A nanobody against a Cryptosporangium anti-sigma factor antagonist

The site on this anti-sigma factor antagonist from Cryptosporangium poses a problem of mixed chemistry. Arginines, histidines and acidic side chains lie among small nonpolar residues and stretches of accessible backbone. A binder has to cover the nonpolar surface while leaving each nearby charge either a partner or access to water.

The target sequence: MRERQGRAVGARSATRSKPESFGRLRVTVDDREHYALVTVAGEVDVTTGSQLREPLHELVEQRKHRHVVDLREVTFLDSTGLGILVSDHKRLRDRDGSLHVVTVPGIVSRVFRLTGVDRVVPLVDTIEQAEEALGLSPNRP

The starting binder, a nanobody of 114 residues: QVQLVESGGGLVQVGGSLRLSCVVSGSDLSLYINGWYRQAPGKRREMVADIYFNGTIYYAGSVKGRFTISRDNAKKTSYLQMNNVKPEDTGVYYCRLEFRRAYWGQGTQVTVSS

Structure prediction before any mutation:
Amino acid sequence: MRERQGRAVGARSATRSKPESFGRLRVTVDDREHYALVTVAGEVDVTTGSQLREPLHELVEQRKHRHVVDLREVTFLDSTGLGILVSDHKRLRDRDGSLHVVTVPGIVSRVFRLTGVDRVVPLVDTIEQAEEALGLSPNRP
Amino acid sequence: QVQLVESGGGLVQVGGSLRLSCVVSGSDLSLYINGWYRQAPGKRREMVADIYFNGTIYYAGSVKGRFTISRDNAKKTSYLQMNNVKPEDTGVYYCRLEFRRAYWGQGTQVTVSS
Repeated sequence: MRERQGRAVGARSATRSKPESFGRLRVTVDDREHYALVTVAGEVDVTTGSQLREPLHELVEQRKHRHVVDLREVTFLDSTGLGILVSDHKRLRDRDGSLHVVTVPGIVSRVFRLTGVDRVVPLVDTIEQAEEALGLSPNRP
Repeated sequence: QVQLVESGGGLVQVGGSLRLSCVVSGSDLSLYINGWYRQAPGKRREMVADIYFNGTIYYAGSVKGRFTISRDNAKKTSYLQMNNVKPEDTGVYYCRLEFRRAYWGQGTQVTVSS
């Protein structure tokens, strides 16, 4: 009969950082006076895409036709995510509205450039630049 | 440095016509999404018309069929032909270029009188 000897083992940090974060997406809507700010964090793919698509559709149904979508915290974006943004752009233009996408240099902006989506969907570097593109004065509280 | 200068604004009677021009310096017009926007007093600036890189044109519903945006890339000039103008067309009209950031002209006043 083999007997186990108990030994205190020090805490070990996990070697995998976040397996549960695959396919995870967070979308936050901030309804501002002249546009809706949609902040996106995590991964946009076929499994998470509805979490982005649905808020964008709801904003249009609420007659909020100026969208600023902040993708700076997006870590993955595939053809599903690109298609959602192109569709939102076209829907907004049909309603005298606009879509501006906030990115930083990196994998997301590279995907836009490689696919040519940046020639359809306006990209800016900051929320302030999106506001400038909308013709809004800088908001000085 | 990119600069935009609008011209052609003024007084126009209801039902009349006016052509606005926007001359671009410091870059080529063809490199940008080019648009015309307008602002009435106390209202937000709104899109009137846009031309995209691929030549796709969008119009505000309120001006569709009455206004025409066009461009002459050799002259670096954007045009807004305004036909059958209405009192609600009164405002300051701005030329806009966009790629990664926006550039705006100083605007030209259009006043529609009865």

Nothing here is measured in a lab: structures and outcomes alike are computed predictions. Numbering is sequential along each chain and follows no antibody scheme. Target residues are always labelled as such, and all others belong to the binder. Each mutant is made from, and compared with, the template, meaning the best design so far.

At the start, CDR2 faces target H89, R93, R119 and V120, while CDR3 reaches target H100, D125, E132 and A133. The framework also takes part, meeting target R66, D96, E132 and G135.

F53→L, in CDR2: a far worse binder, by prediction. F53 rests against target R119, and with leucine in its place the nanobody cannot be placed reliably on the target. An aromatic ring can lie flat along an arginine in a way that leucine cannot, but without a dependable structure the cause remains uncertain. The starting design stays as the template.

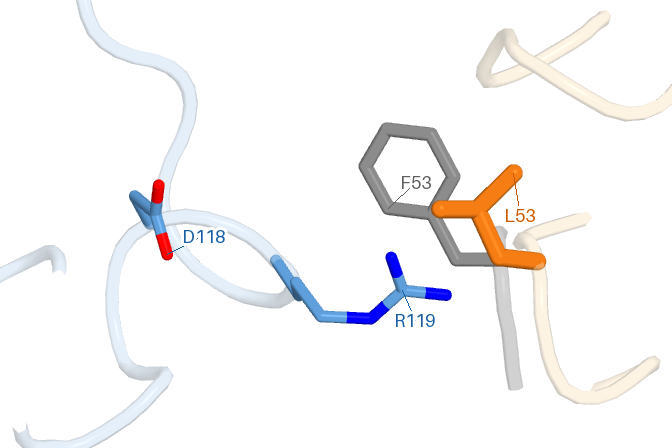
F53→L laid onto the earlier design's pose near target D118 and R119, with the old side chain gray, the new one orange and target residues blue. In every panel, a dashed line is a polar contact in that particular model; the text goes by what most predictions agree on, which may be fewer bonds.

The next mutant is F53→Q, and it is classified as strongly affinity-enhancing in the prediction. Glutamine only grazes target R119, so a ring is evidently not required here. Elsewhere, framework M47 settles against target D96, and Y58 in CDR2 gains a hydrogen bond to target H89. The benefit may come from how the surrounding surface seats, since Q53 itself contributes little contact. This mutant becomes the template.

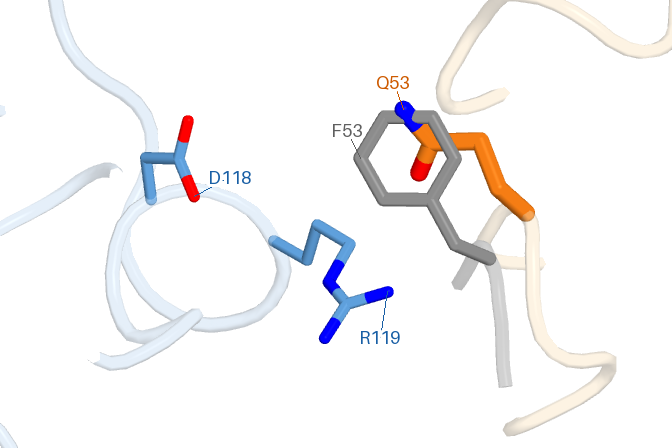
F53→Q, with target D118 and R119.

The binder is altered by Y52→I in CDR2. Its predicted grip on the target is thereby greatly loosened. Y52 lies against target V120 in the template, and the mutant has no trustworthy docked position. Isoleucine could in principle make a nonpolar contact with valine too, so the contacts do not explain a loss this large. Y52 is kept.

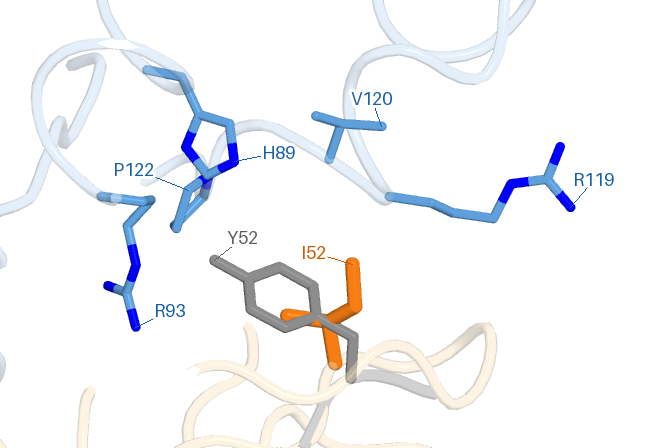
Y52→I laid onto the earlier design's pose, among target H89, R93, R119, V120 and P122.

The variant combining Q53→L and N54→D in CDR2 with F99→Y in CDR3 is expected to bind more strongly than the template. L53 lies along target R119 and hydrogen bonds to it through the main chain, including a backbone-to-backbone bond. Positions 54 and 99 had no steady contact before; now D54 meets target V120 and Y99 brushes target D118. M47 and Y52 both close against target R93, while Y58 loses its bond to target H89.

Leucine at 53 fared badly in the starting design, so its effect appears to depend on the accompanying mutations. None can be credited alone, and all three pass into the new template.

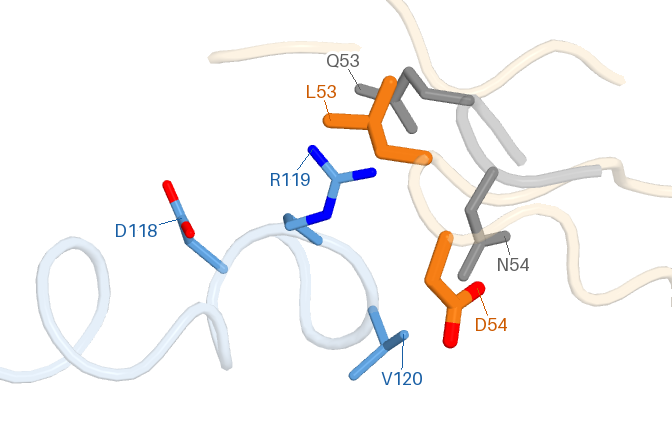
Q53→L and N54→D, with target D118, R119 and V120.

A102→K, in CDR3: a much worse predicted binder. A102 sits against target A133, one small residue facing another, and the lysine mutant yields no dependable complex. A long, charged side chain probably does not fit at such a close approach, even with acidic target residues nearby. The template keeps alanine.

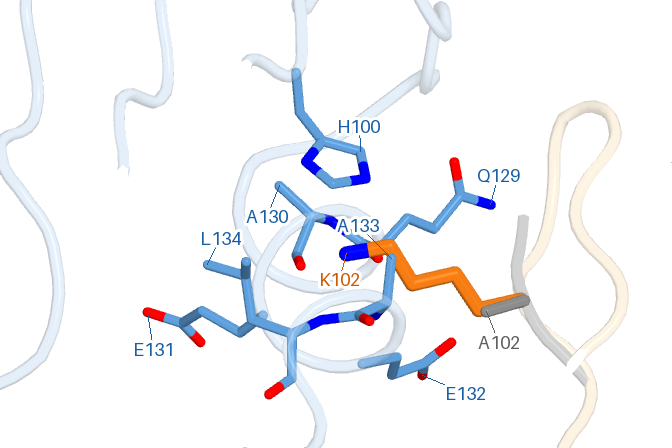
A102→K laid onto the earlier design's pose, beside target H100 and the target stretch from Q129 to L134.

Mutant Y58→D, in CDR2, is computed to be affinity-reducing. The tyrosine leans on target R93, whereas aspartate hardly reaches it, and Y52 also loses its packing against that arginine. An opposite charge might seem a good match, but the short side chain apparently cannot replace the broad surface of a ring. The mutation is dropped.

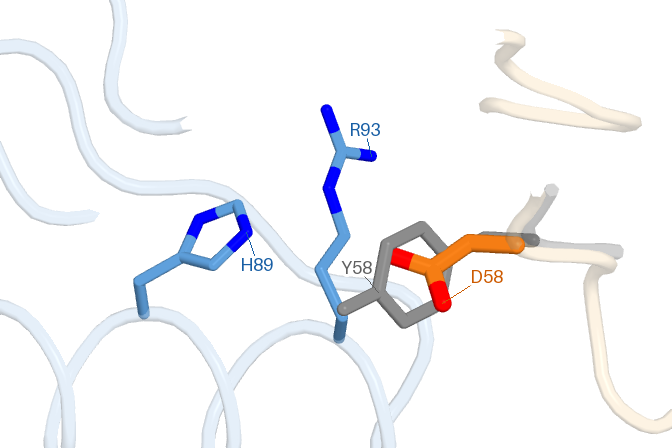
Y58→D, with target H89 and R93.

With Y52→V, the binder's modelled grip stays about as it was. In this template Y52 touches target H89, R93, V120 and P122 and hydrogen bonds to the arginine. Valine keeps only the contact with target V120, and M47 leaves target R93. Y58, however, gains packing and a hydrogen bond with target H89, which may compensate. The similar isoleucine did far worse on an earlier template, so tolerance here may depend on the neighbouring residues or on exact shape. The template retains Y52.

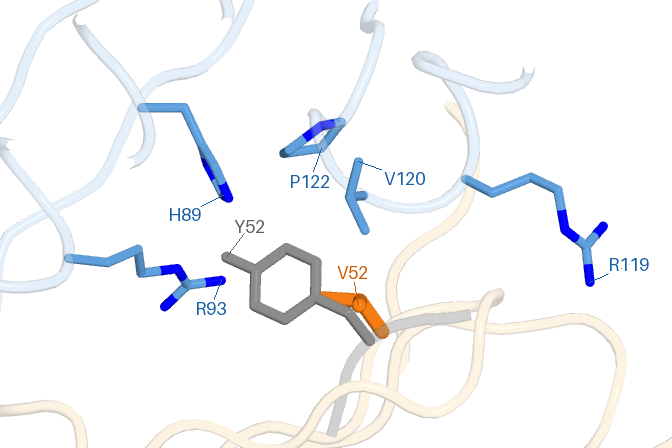
Y52→V, with target H89, R93, R119, V120 and P122.

The L53→D variant is predicted to bind far more weakly than the template. L53 supplies packing and backbone hydrogen bonds at target R119, and with aspartate no convincing arrangement emerges. Although it faces an arginine, the new carboxylate would also sit beside the binder's D54 and near target D118, so crowded negative charge is one possible cause. L53 stays.

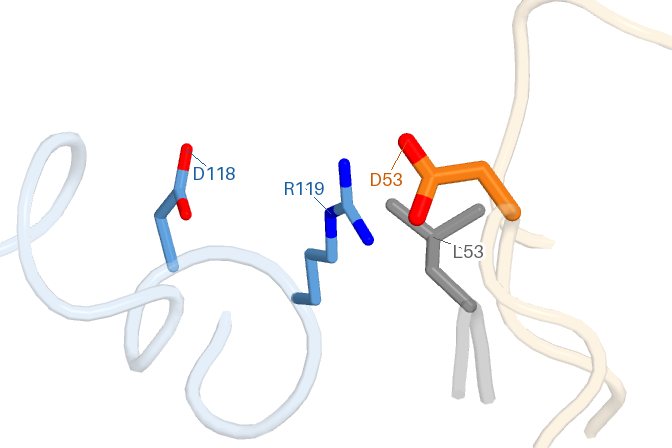
L53→D, with target D118 and R119.

I33→V in CDR1, L53→I in CDR2 and R101→L in CDR3: together, a far worse binder in the prediction. In the template, I33 touches target P122, L53 holds target R119, and R101 lies against target Q129 while forming a salt bridge with target E132. The mutant cannot be docked with any certainty. It shortens one side chain, moves the branch point of another and removes a charge, and these effects cannot be separated. None is carried forward.

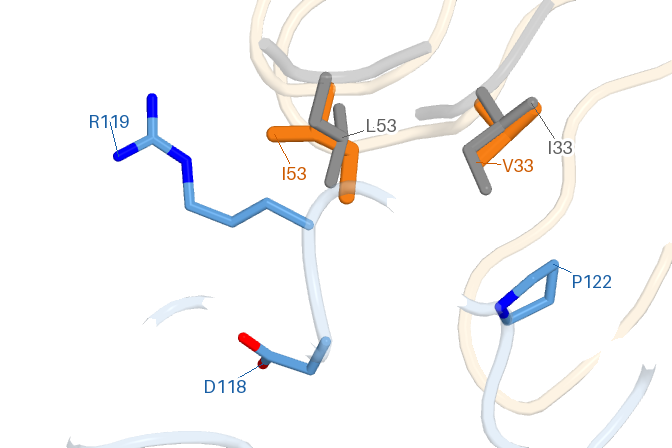
L53→I and I33→V, with target D118, R119 and P122.

For mutant D54→Y, the computed classification is strongly affinity-reducing. D54 sits against target V120, and the tyrosine mutant has no well-defined binding position. Both asparagine and aspartate allow a complex, which suggests that this part of CDR2 suits a small polar residue and accommodates a large ring poorly. D54 is retained.

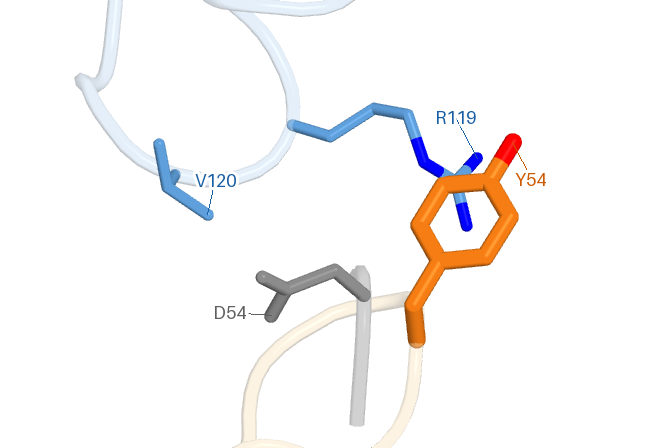
D54→Y laid onto the earlier design's pose, near target R119 and V120.

The binder is altered by I33→Y in CDR1, along with Y58→F and Y59→D in CDR2. Its predicted grip is essentially unchanged. Where I33 touched only target P122, Y33 spreads across target R119, V120 and P122 and hydrogen bonds to the backbone of target D118, V120 and V121. F58 still rests on target R93, and position 59 remains at the fringe of target D96. D54 gains a backbone bond with target R119, while M47 parts from target R93.

The added hydrogen bonds bring no net gain, perhaps because they replace bonds to water or because the mutations offset one another. The template is unchanged.

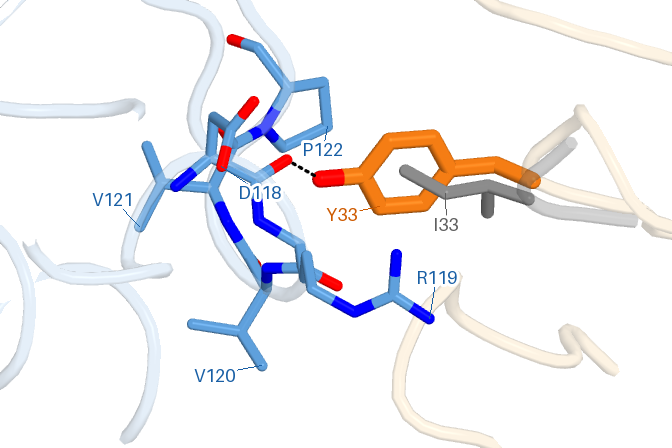
I33→Y, with target D118, R119, V120, V121 and P122.

The D50→L variant, in CDR2, is expected to show much weaker binding than the template. D50 forms a salt bridge with target R93. Leucine still touches that arginine but offers it no countercharge, and M47 loses its contact there as well. An arginine partly enclosed by binder side chains probably needs an acidic partner to make up for lost water. D50 stays.

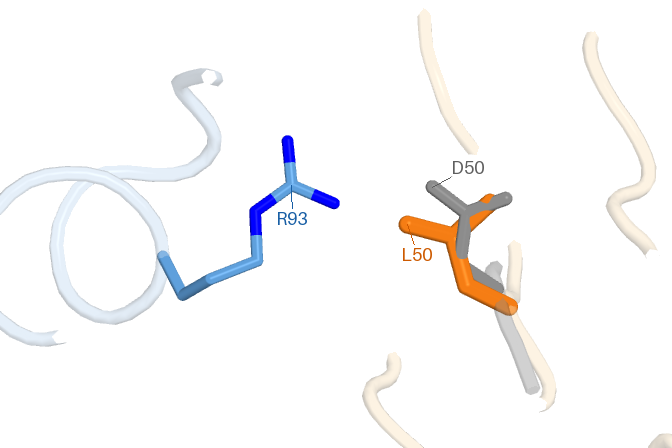
D50→L, with target R93.

D50→R, with R96→V and Y99→L in CDR3: a far worse binder, as modelled. R50 gives up the salt bridge to target R93 and merely skims target S98. V96 loses the hydrogen bond to the backbone of target A133, and L99 loses the faint contact with target D118. M47 and Y52 also come away from target R93, with Y52 losing its hydrogen bond. Putting a positive charge opposite that arginine is a likely contributor, given D50→L, but the other mutations may share the blame. All three are discarded.

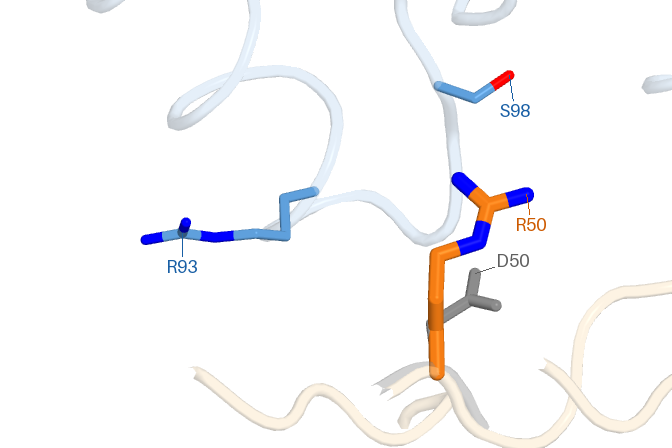
D50→R, with target R93 and S98.

Mutant R101→G is classified as affinity-neutral by prediction. The salt bridge to target E132 and the packing against target Q129 give way to glancing contacts with target L123, V124 and Q129, while E98 gains contact with target A133. This salt bridge seems dispensable, perhaps because water readily takes its place. It follows that loss of charge alone probably does not explain the earlier triple mutant containing R101→L. With no gain, the template keeps R101.

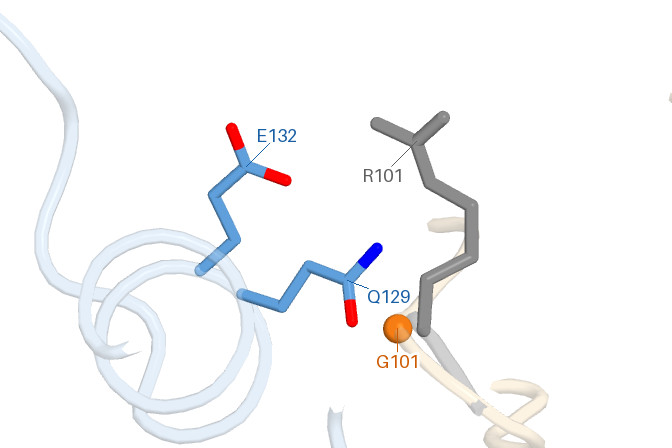
R101→G, with target Q129 and E132.

The binder is altered by Y59→R in CDR2 and by R100→I and R101→D in CDR3, and its computed grip is greatly loosened. No reliable complex is found. Y59 only grazes target D96 in the template, but R100 lies against target L123, pairs with its backbone and forms a salt bridge with target D125. The mutant removes that charge and also puts an acid where R101 faced target E132. Repulsion from this acidic patch is plausible, though no single mutation is isolated. The template stands.

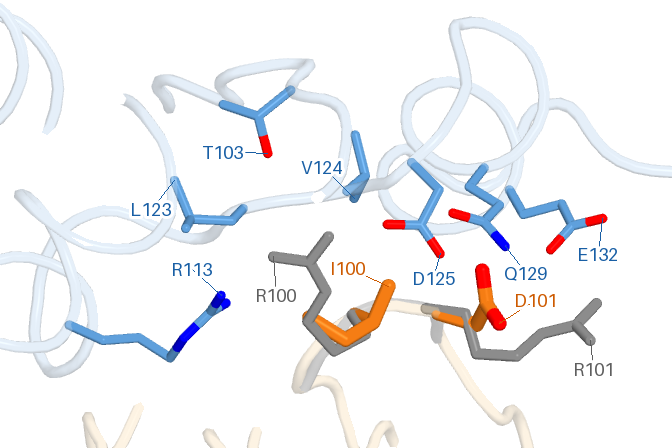
R100→I and R101→D laid onto the earlier design's pose, with target residues including T103, L123, D125, Q129 and E132.

The Y99→N variant is predicted to bind more weakly than the template. The light contact of Y99 with target D118 disappears, and a new contact between R100 and target V124 does not rescue the mutant. So faint a contact hardly explains the loss; the ring may instead help to shape CDR3. Y99 is kept.

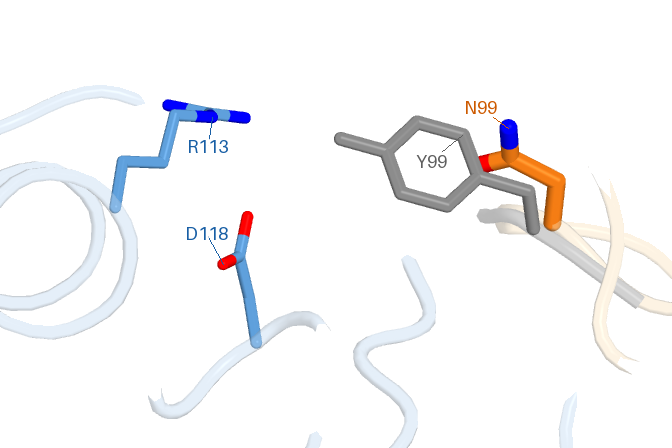
Y99→N, with target R113 and D118.

E98→L, in CDR3: a better predicted binder. Glutamate hydrogen bonds to target H100, whereas leucine gives up that bond and nestles against target P122 and A133. Both are nonpolar, so covering them with a hydrocarbon side chain is probably worth more than a hydrogen bond that requires holding a carboxylate in the interface. This mutant becomes the template.

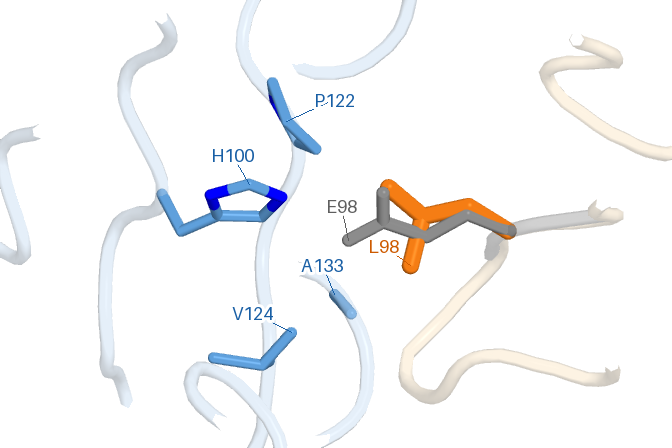
E98→L, with target H100, P122, V124 and A133.

For mutant R100→K, the predicted classification is affinity-neutral. In this template R100 hydrogen bonds to target T103, forms a salt bridge with target D125, and both lies against target L123 and pairs with its backbone. Lysine retains only the backbone bond. That bond, perhaps together with a positive charge near the acidic patch, appears to be enough. R100 remains.

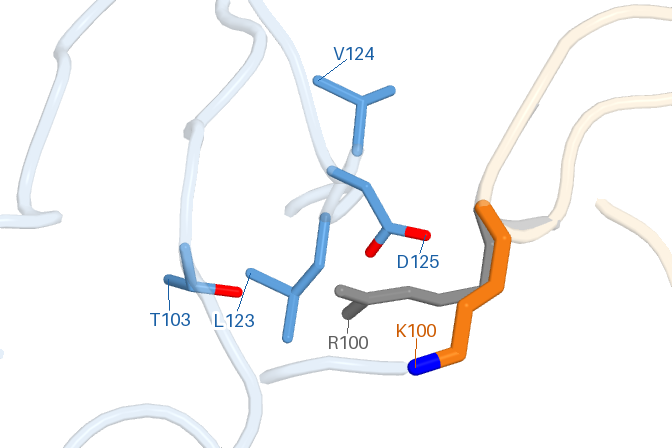
R100→K, with target T103, L123, V124 and D125.

The best design overall is the template produced by E98→L. Relative to the start it carries F53→L, reached by way of glutamine, along with N54→D, E98→L and F99→Y. It is predicted to bind far better than the starting nanobody, and its interface is modelled with confidence.

The final sequence: QVQLVESGGGLVQVGGSLRLSCVVSGSDLSLYINGWYRQAPGKRREMVADIYLDGTIYYAGSVKGRFTISRDNAKKTSYLQMNNVKPEDTGVYYCRLLYRRAYWGQGTQVTVSS

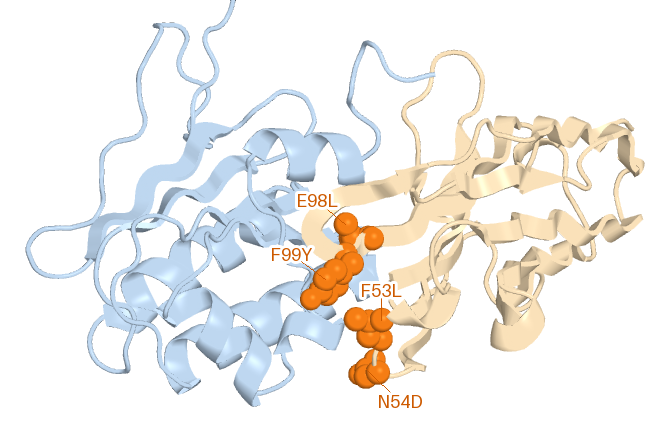
The whole final complex, with the target pale blue, the binder pale orange and the side chains that differ from the start as orange spheres.

The predictions favor a binder that gives target R93 both a countercharge and a cover. D50 supplies the salt bridge, while M47, Y52 and Y58 surround the arginine. Position 50 does best as an acid, and position 58 as an aromatic ring, with phenylalanine tolerated in one combination. Position 52 can shrink to valine in a later template, but the isoleucine result makes tyrosine the safer choice.

At target R119 and V120, the favored arrangement is L53 with its backbone hydrogen bonds and a small polar D54, accompanied by an aromatic Y99. These are best treated as a set, since leucine alone does badly. In CDR3, the predictions favor a nonpolar L98 over target P122 and A133, a small A102 against target A133, and backbone pairing between position 100 and target L123, with either arginine or lysine there. R96 and W104 also bond to the target backbone, though neither is tested alone, while the side chain of R101 can be spared.

The changes to avoid, by these predictions, are losing the acid at 50, placing aspartate at 53 or 58, introducing a large side chain at 54 or 102, and trading the ring at 99 for a small polar group. Making the 100–101 segment acidic is also suspect. Extra hydrogen bonds and salt bridges do not by themselves improve predicted binding; their value depends on where they sit and what surrounds them.